Side-chain swaps in an antibody against a glutaredoxin-like protein

The starting design is an antibody Fv, modelled with all three heavy-chain CDR loops and two light-chain loops resting against its target, a glutaredoxin-like protein. All structures and binding outcomes here are computer predictions, not measurements.

Target sequence: MYLLHYLNLGQSSKSVLELLLRRMSTHSKDLPVLTLFTKDSCTLCEEAKEELEPYRHRFMLQEVDITVPENSVWYERYKYDIPVFHLNGQFLMMHKVNFKILEKRLTKLEEESNQSA

Starting design: VH: EVQLVQSGAEVKKPGASVKVSCKASGYTFTYYQIHWVRQAPGQGLEWIGGINLNDGVTKYRQKFQGRVTMTADTSTSTVYMELSSLRSEDTAVYYCARISFYDDSGDQLYALDVWGQGTLVTVSS VL: DVQVTQSPSSLSASVGDRVTITCRSSQSIYDEYGGHFLSWYLHKPGKAPQLLIYEISNLESGVPDRFSGSGSGTDFTLTISSLQPEDFATYYCMQRLFGTITFGQGTKVEIK

Antibody residues are marked heavy or light and numbered sequentially along each chain; unmarked residues are the target's. Heavy Phe101, heavy Tyr110 and light Phe37 cover a hydrophobic patch formed by Phe91 and Met94. CDR-H2 gathers around Tyr80, heavy Gln33 and light Arg96 engage Asp81, and light Tyr33 leans on Trp74. This design is the first running best.

Step 1. What is the expected binding outcome of heavy Thr30Arg with heavy Gln108Asn?

Result: Probably improved binding, and both swaps enter the running best. In CDR-H1, threonine has no steady partner, whereas the long, positive arginine forms a salt bridge with Glu47. In CDR-H3, the shorter asparagine keeps glutamine's contacts with Ile101 and the Leu92 backbone and adds a hydrogen bond to Asn98. Elsewhere, light Asp31 gains a salt bridge to Arg77 while heavy Asp107 loses one to Lys100. Either swap could account for the gain.

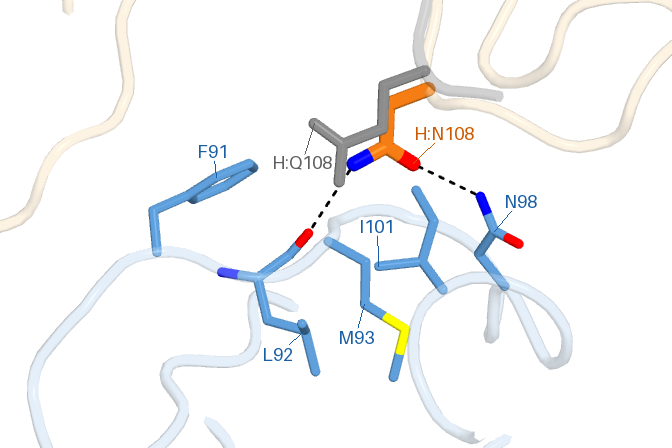
Heavy Gln108Asn, with the old side chain gray, the new one orange, and target residues including Leu92, Asn98 and Ile101 blue. Throughout, dashed lines are the polar contacts of just the one model drawn; only those that persist from model to model count as bonds in the text.

Step 2. Relative to the running best, does heavy Tyr32Phe with light Gly35Glu give a tighter or a looser binder?

Result: Neither; predicted affinity is about the same, and neither swap is kept. Either ring at heavy 32 only grazes His95. In CDR-L1, glycine skims Phe91, while glutamate rests against it, pairs with Arg77 and hydrogen-bonds to Tyr78. The cost of stripping water from the new charge may offset these contacts.

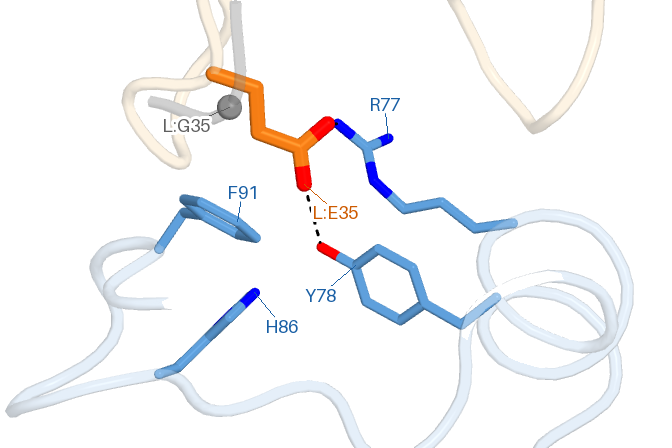
Light Gly35Glu with target Arg77, Tyr78, His86 and Phe91.

Step 3. Should the variant with light Asp31Ile, Gly34Glu and Gly99Arg be considered a downgrade from the running best?

Result: Yes, a large predicted downgrade, and it is dropped. Isoleucine cannot keep aspartate's salt bridge to Arg77. Where the glycines make only faint contact, glutamate lies against Phe91, and arginine in CDR-L3 meets Tyr80 and pairs with Asp81. However, heavy Gln33 loses its hydrogen bond to Asp81, and heavy Asn108 its bond to the Leu92 backbone. The arginine may crowd an acid that already has partners, though no swap is isolated.

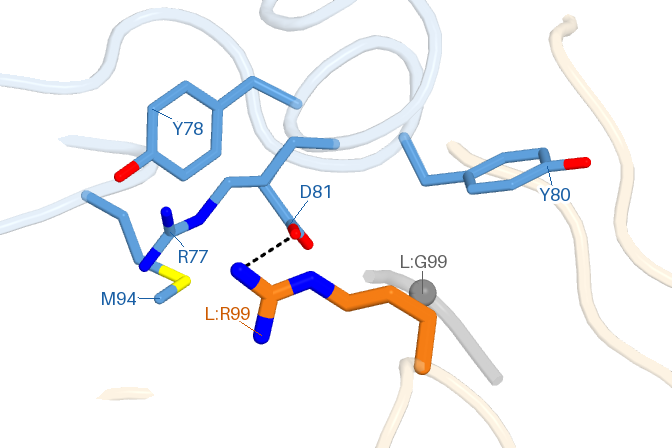
Light Gly99Arg with target Arg77, Tyr78, Tyr80 and Asp81.

Step 4. How is binding expected to respond to heavy Tyr31Lys, heavy Gln33Asn and light Tyr33Asp?

Result: Probably greatly diminished binding, so the running best stands. Lysine trades tyrosine's contacts with Leu44 and Lys96 for a salt bridge to Glu47, and asparagine loses the bond to Asp81. Light 33 gives up Trp74, Arg77, His86 and a backbone bond with Phe91, leaving aspartate with only a backbone hydrogen bond to Arg105. Removing two broad aromatic surfaces plausibly costs more than the new bonds repay.

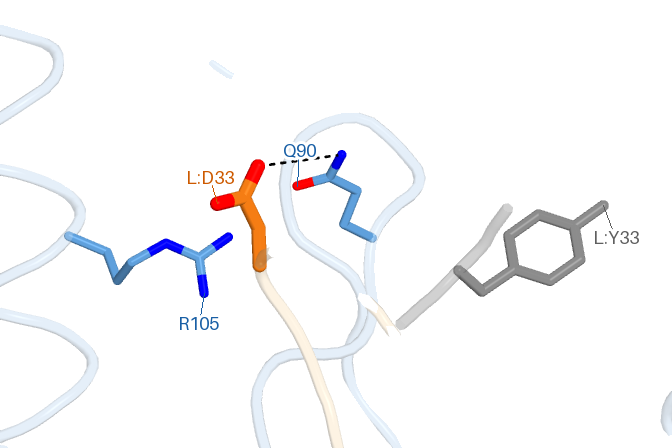
Light Tyr33Asp with target Gln90 and Arg105, the old binder overlaid on the new pose.

Step 5. Is a variant with heavy Ser105Gln, light Gly34Ala and light Gly35Tyr tighter or looser than the running best?

Result: Neither; computed binding roughly matches, and the swaps are set aside. Heavy 105 bonds to Lys100 through its own backbone, which either residue can supply. Alanine brushes Gln90 instead of Phe91, and tyrosine makes fuller contact with Phe91 than glycine does. Heavy Asp107 regains Lys100, but light Asp31 and light Tyr33 lose Arg77, so the changes may cancel.

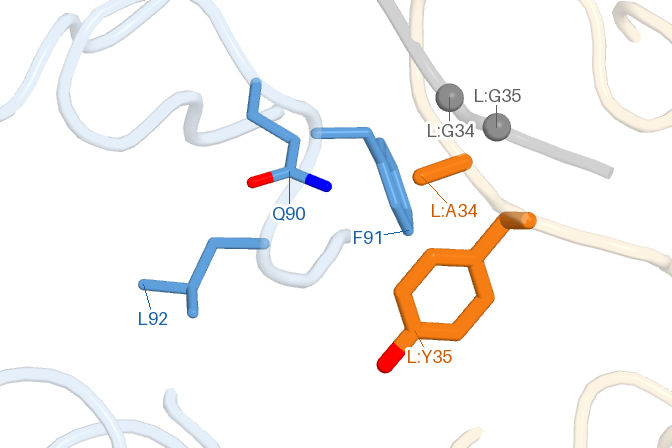
Light Gly35Tyr and Gly34Ala with target Gln90, Phe91 and Leu92.

Step 6. Do heavy Asn54Asp, Phe101Tyr and Tyr102Arg amount to a downgrade?

Result: No, a predicted upgrade, and all three join the running best. In CDR-H2, aspartate keeps asparagine's contact with Leu44 and adds a hydrogen bond to its backbone; an acid generally suits such a spot near the start of a helix. In CDR-H3, heavy 101 keeps His95 but releases Met94, while light Phe98 gains contact with Tyr78, Phe91 and Met94. Arginine stays against Asn98 and exchanges Lys96 for a bond to the Val97 backbone. The credit belongs to the set.

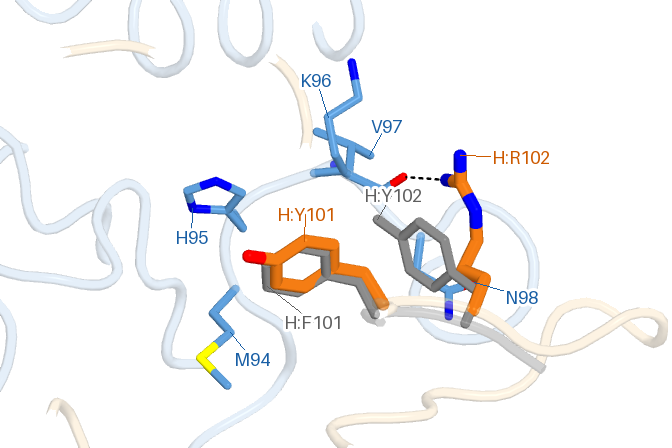
Heavy Phe101Tyr and Tyr102Arg with target Met94 through Asn98.

Step 7. What binding outcome is expected from heavy Gln33Asn with heavy Arg102Tyr?

Result: Probably unchanged binding, and the running best stays. Asparagine holds the Tyr80 backbone and bonds to His95 in place of Asp81. The restored tyrosine gives up Val97 and recovers Lys96. This suggests that heavy Arg102 is not essential to the previous gain.

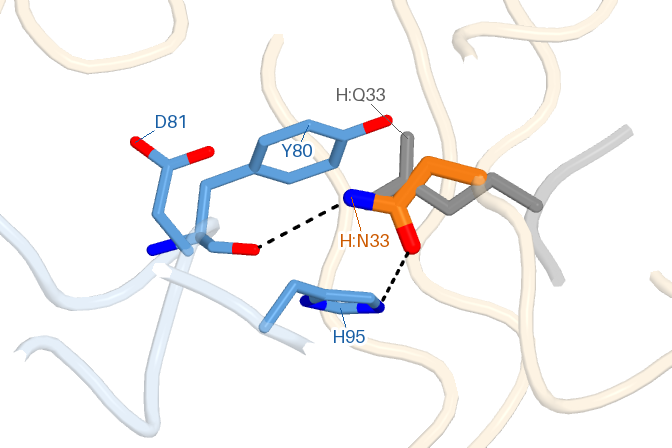
Heavy Gln33Asn with target Tyr80, Asp81 and His95.

Step 8. Does heavy Gln33Asn with heavy Asp55Thr make binding tighter or looser?

Result: Neither; modelled affinity stays level, and nothing is carried forward. Asparagine again keeps Tyr80 and loses Asp81, and neutral threonine reduces the Lys39 salt bridge to a glancing touch. These polar links seem dispensable, or are offset as light Arg96 reaches Met94 and light Phe98 reaches Val84.

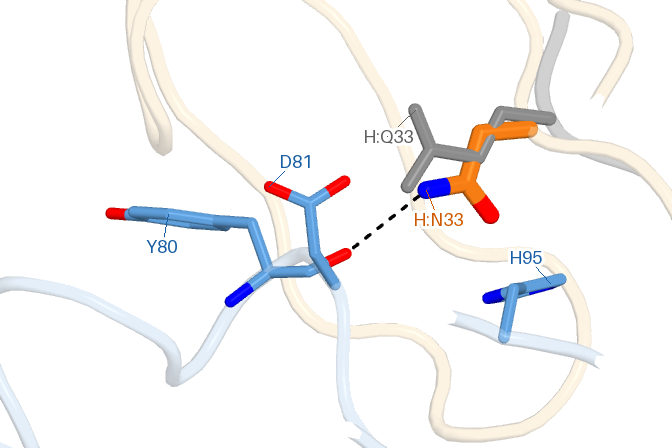
Heavy Gln33Asn beside target Tyr80, Asp81 and His95.

Step 9. Should heavy Arg102Tyr with light Phe98Tyr count as a downgrade?

Result: No, essentially a lateral move in predicted binding, and it is not adopted. Heavy 102 loses the Val97 bond but stays against Asn98. In CDR-L3, the more polar ring keeps Arg77 and Tyr78 while leaving Asp81, Phe91 and Met94. The retained contacts may be the ones that matter.

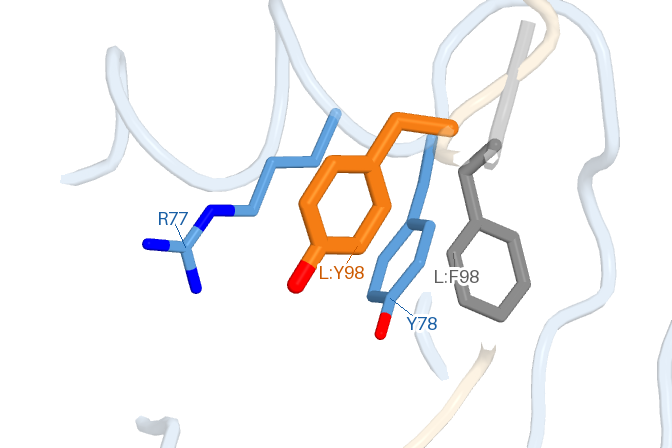
Light Phe98Tyr with target Arg77 and Tyr78, the old binder overlaid on the new pose.

Step 10. What is the expected effect of heavy Tyr31Phe with light Gly35Gln?

Result: Probably unchanged binding, so neither swap is kept. Phenylalanine covers Leu44 and Lys96 as tyrosine does, suggesting that the hydroxyl adds little. Glutamine settles against Phe91 and bonds to Tyr78, while light Phe98 loses Phe91 and Met94. As with glutamate and tyrosine, a larger side chain at light 35 brings contacts without an evident benefit.

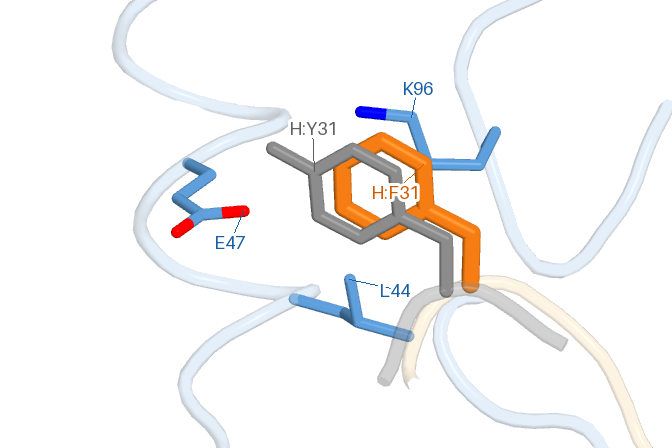
Heavy Tyr31Phe with target Leu44, Glu47 and Lys96.

Step 11. With heavy Val57Glu, heavy Arg102Tyr and light Phe98Tyr, is the antibody tighter or looser than the running best?

Result: Neither; predicted affinity is comparable, and the running best holds. The two tyrosines behave as in step 9. In CDR-H2, glutamate exchanges valine's nonpolar contact with Tyr80 for a salt bridge to Lys39, apparently an even trade.

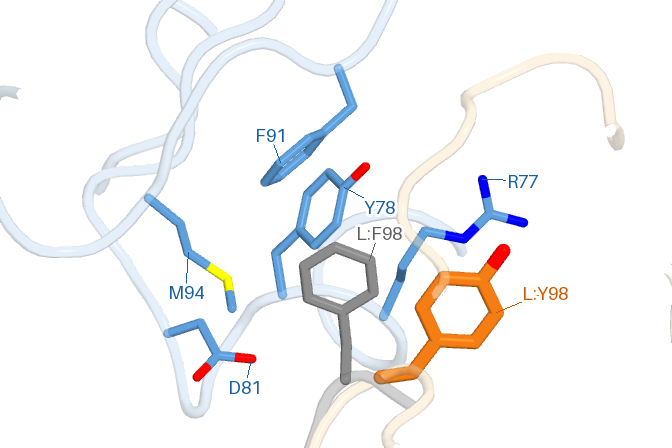
Light Phe98Tyr with target Arg77, Tyr78, Asp81, Phe91 and Met94.

Step 12. Is the combination of heavy Arg30Thr, heavy Gln33Pro and light Tyr33Phe a downgrade?

Result: Yes, a predicted downgrade, and it is discarded. Threonine forfeits the Glu47 salt bridge. Proline touches His95 but has no donor to replace glutamine's hydrogen bonds to Asp81 and the Tyr80 backbone. Phenylalanine preserves the contacts of light Tyr33, so the heavy swaps are the likelier cause.

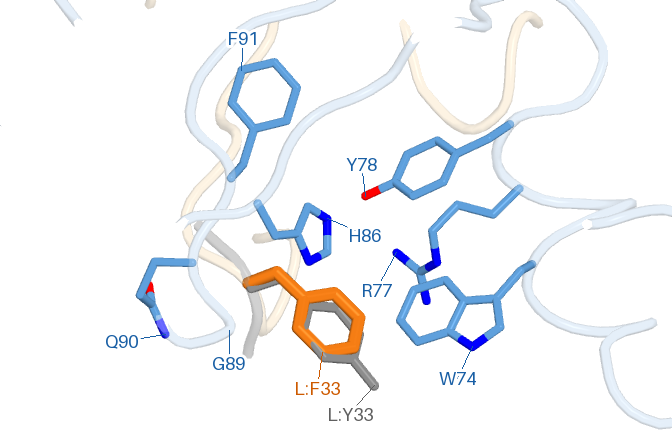
Light Tyr33Phe with target residues including Trp74, Arg77, His86 and Phe91.

Step 13. What is the expected binding outcome of heavy Arg30Tyr with light Tyr33Glu?

Result: Probably diminished binding, and both swaps are dropped. Uncharged tyrosine only skirts Thr43, Leu44 and Glu47, losing arginine's salt bridge. Glutamate leaves Trp74, Arg77, His86 and Phe91 to pair with Arg105 and Lys108, and light Asp31 loses Arg77. The new charge pairs apparently fail to cover the losses, though either swap could be responsible.

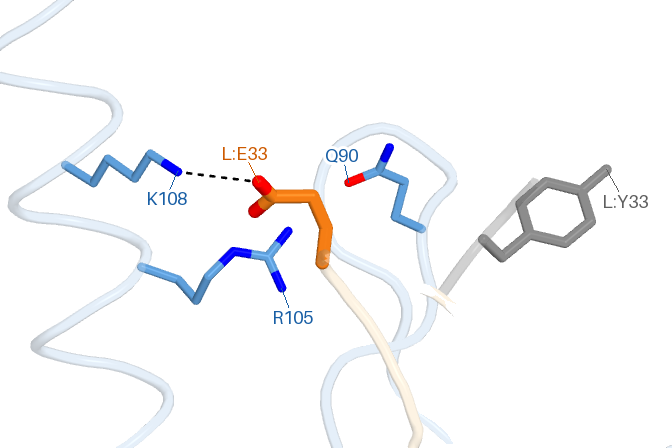
Light Tyr33Glu with target Gln90, Arg105 and Lys108, the old binder overlaid on the new pose.

Step 14. Do heavy Gln33Asn, heavy Val57Glu and light Arg96Lys give a tighter or a looser binder?

Result: Neither; computed affinity is about equal, and the running best remains. Asparagine keeps Tyr80 and trades Asp81 for His95, while glutamate leaves Tyr80 for Lys39 and Lys79. Lysine preserves arginine's salt bridge to Asp81 and also touches Met94, suggesting that either positive residue serves.

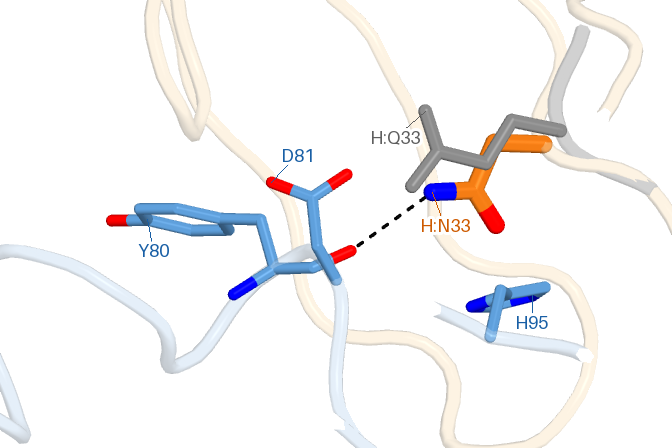
Heavy Gln33Asn near target Tyr80, Asp81 and His95.

The best design overall comes from step 6 and carries heavy Thr30Arg, Asn54Asp, Phe101Tyr, Tyr102Arg and Gln108Asn, with the light chain unchanged. It is predicted to bind better than the start, with a confidently modelled interface.

Final design: VH: EVQLVQSGAEVKKPGASVKVSCKASGYTFRYYQIHWVRQAPGQGLEWIGGINLDDGVTKYRQKFQGRVTMTADTSTSTVYMELSSLRSEDTAVYYCARISYRDDSGDNLYALDVWGQGTLVTVSS VL: DVQVTQSPSSLSASVGDRVTITCRSSQSIYDEYGGHFLSWYLHKPGKAPQLLIYEISNLESGVPDRFSGSGSGTDFTLTISSLQPEDFATYYCMQRLFGTITFGQGTKVEIK

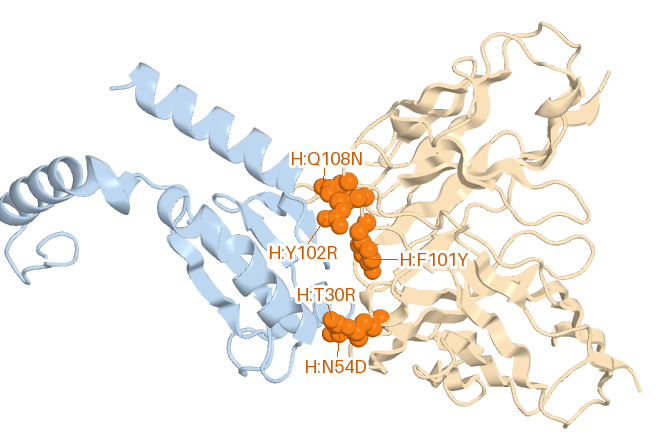
The final complex, with the target pale blue, the antibody pale orange and side chains that differ from the start as orange spheres.

The predictions favor aromatic rings at light 33 against Trp74, Arg77 and His86, at heavy 31 against Leu44 and Lys96, and at light 98 against Arg77 and Tyr78; tyrosine and phenylalanine make similar core contacts. They also favor arginine at heavy 30 facing Glu47, an amide at heavy 33 for the Tyr80 backbone, and a positive residue at light 96 facing Asp81. Heavy Asp54, heavy Tyr101 and heavy Asn108 belong to improving sets, though none is tested alone. Heavy Tyr110 and light Phe37 cover the Phe91 patch but are never varied.

Heavy 55, 57, 102 and 105 and light 35 appear tolerant of the swaps tried, and extra salt bridges do not by themselves improve predicted binding. The combinations to avoid put charges in place of the rings at light 33 or heavy 31, remove heavy Arg30, put proline at heavy 33, or replace light Asp31 while adding bulky charges at light 34 and 99.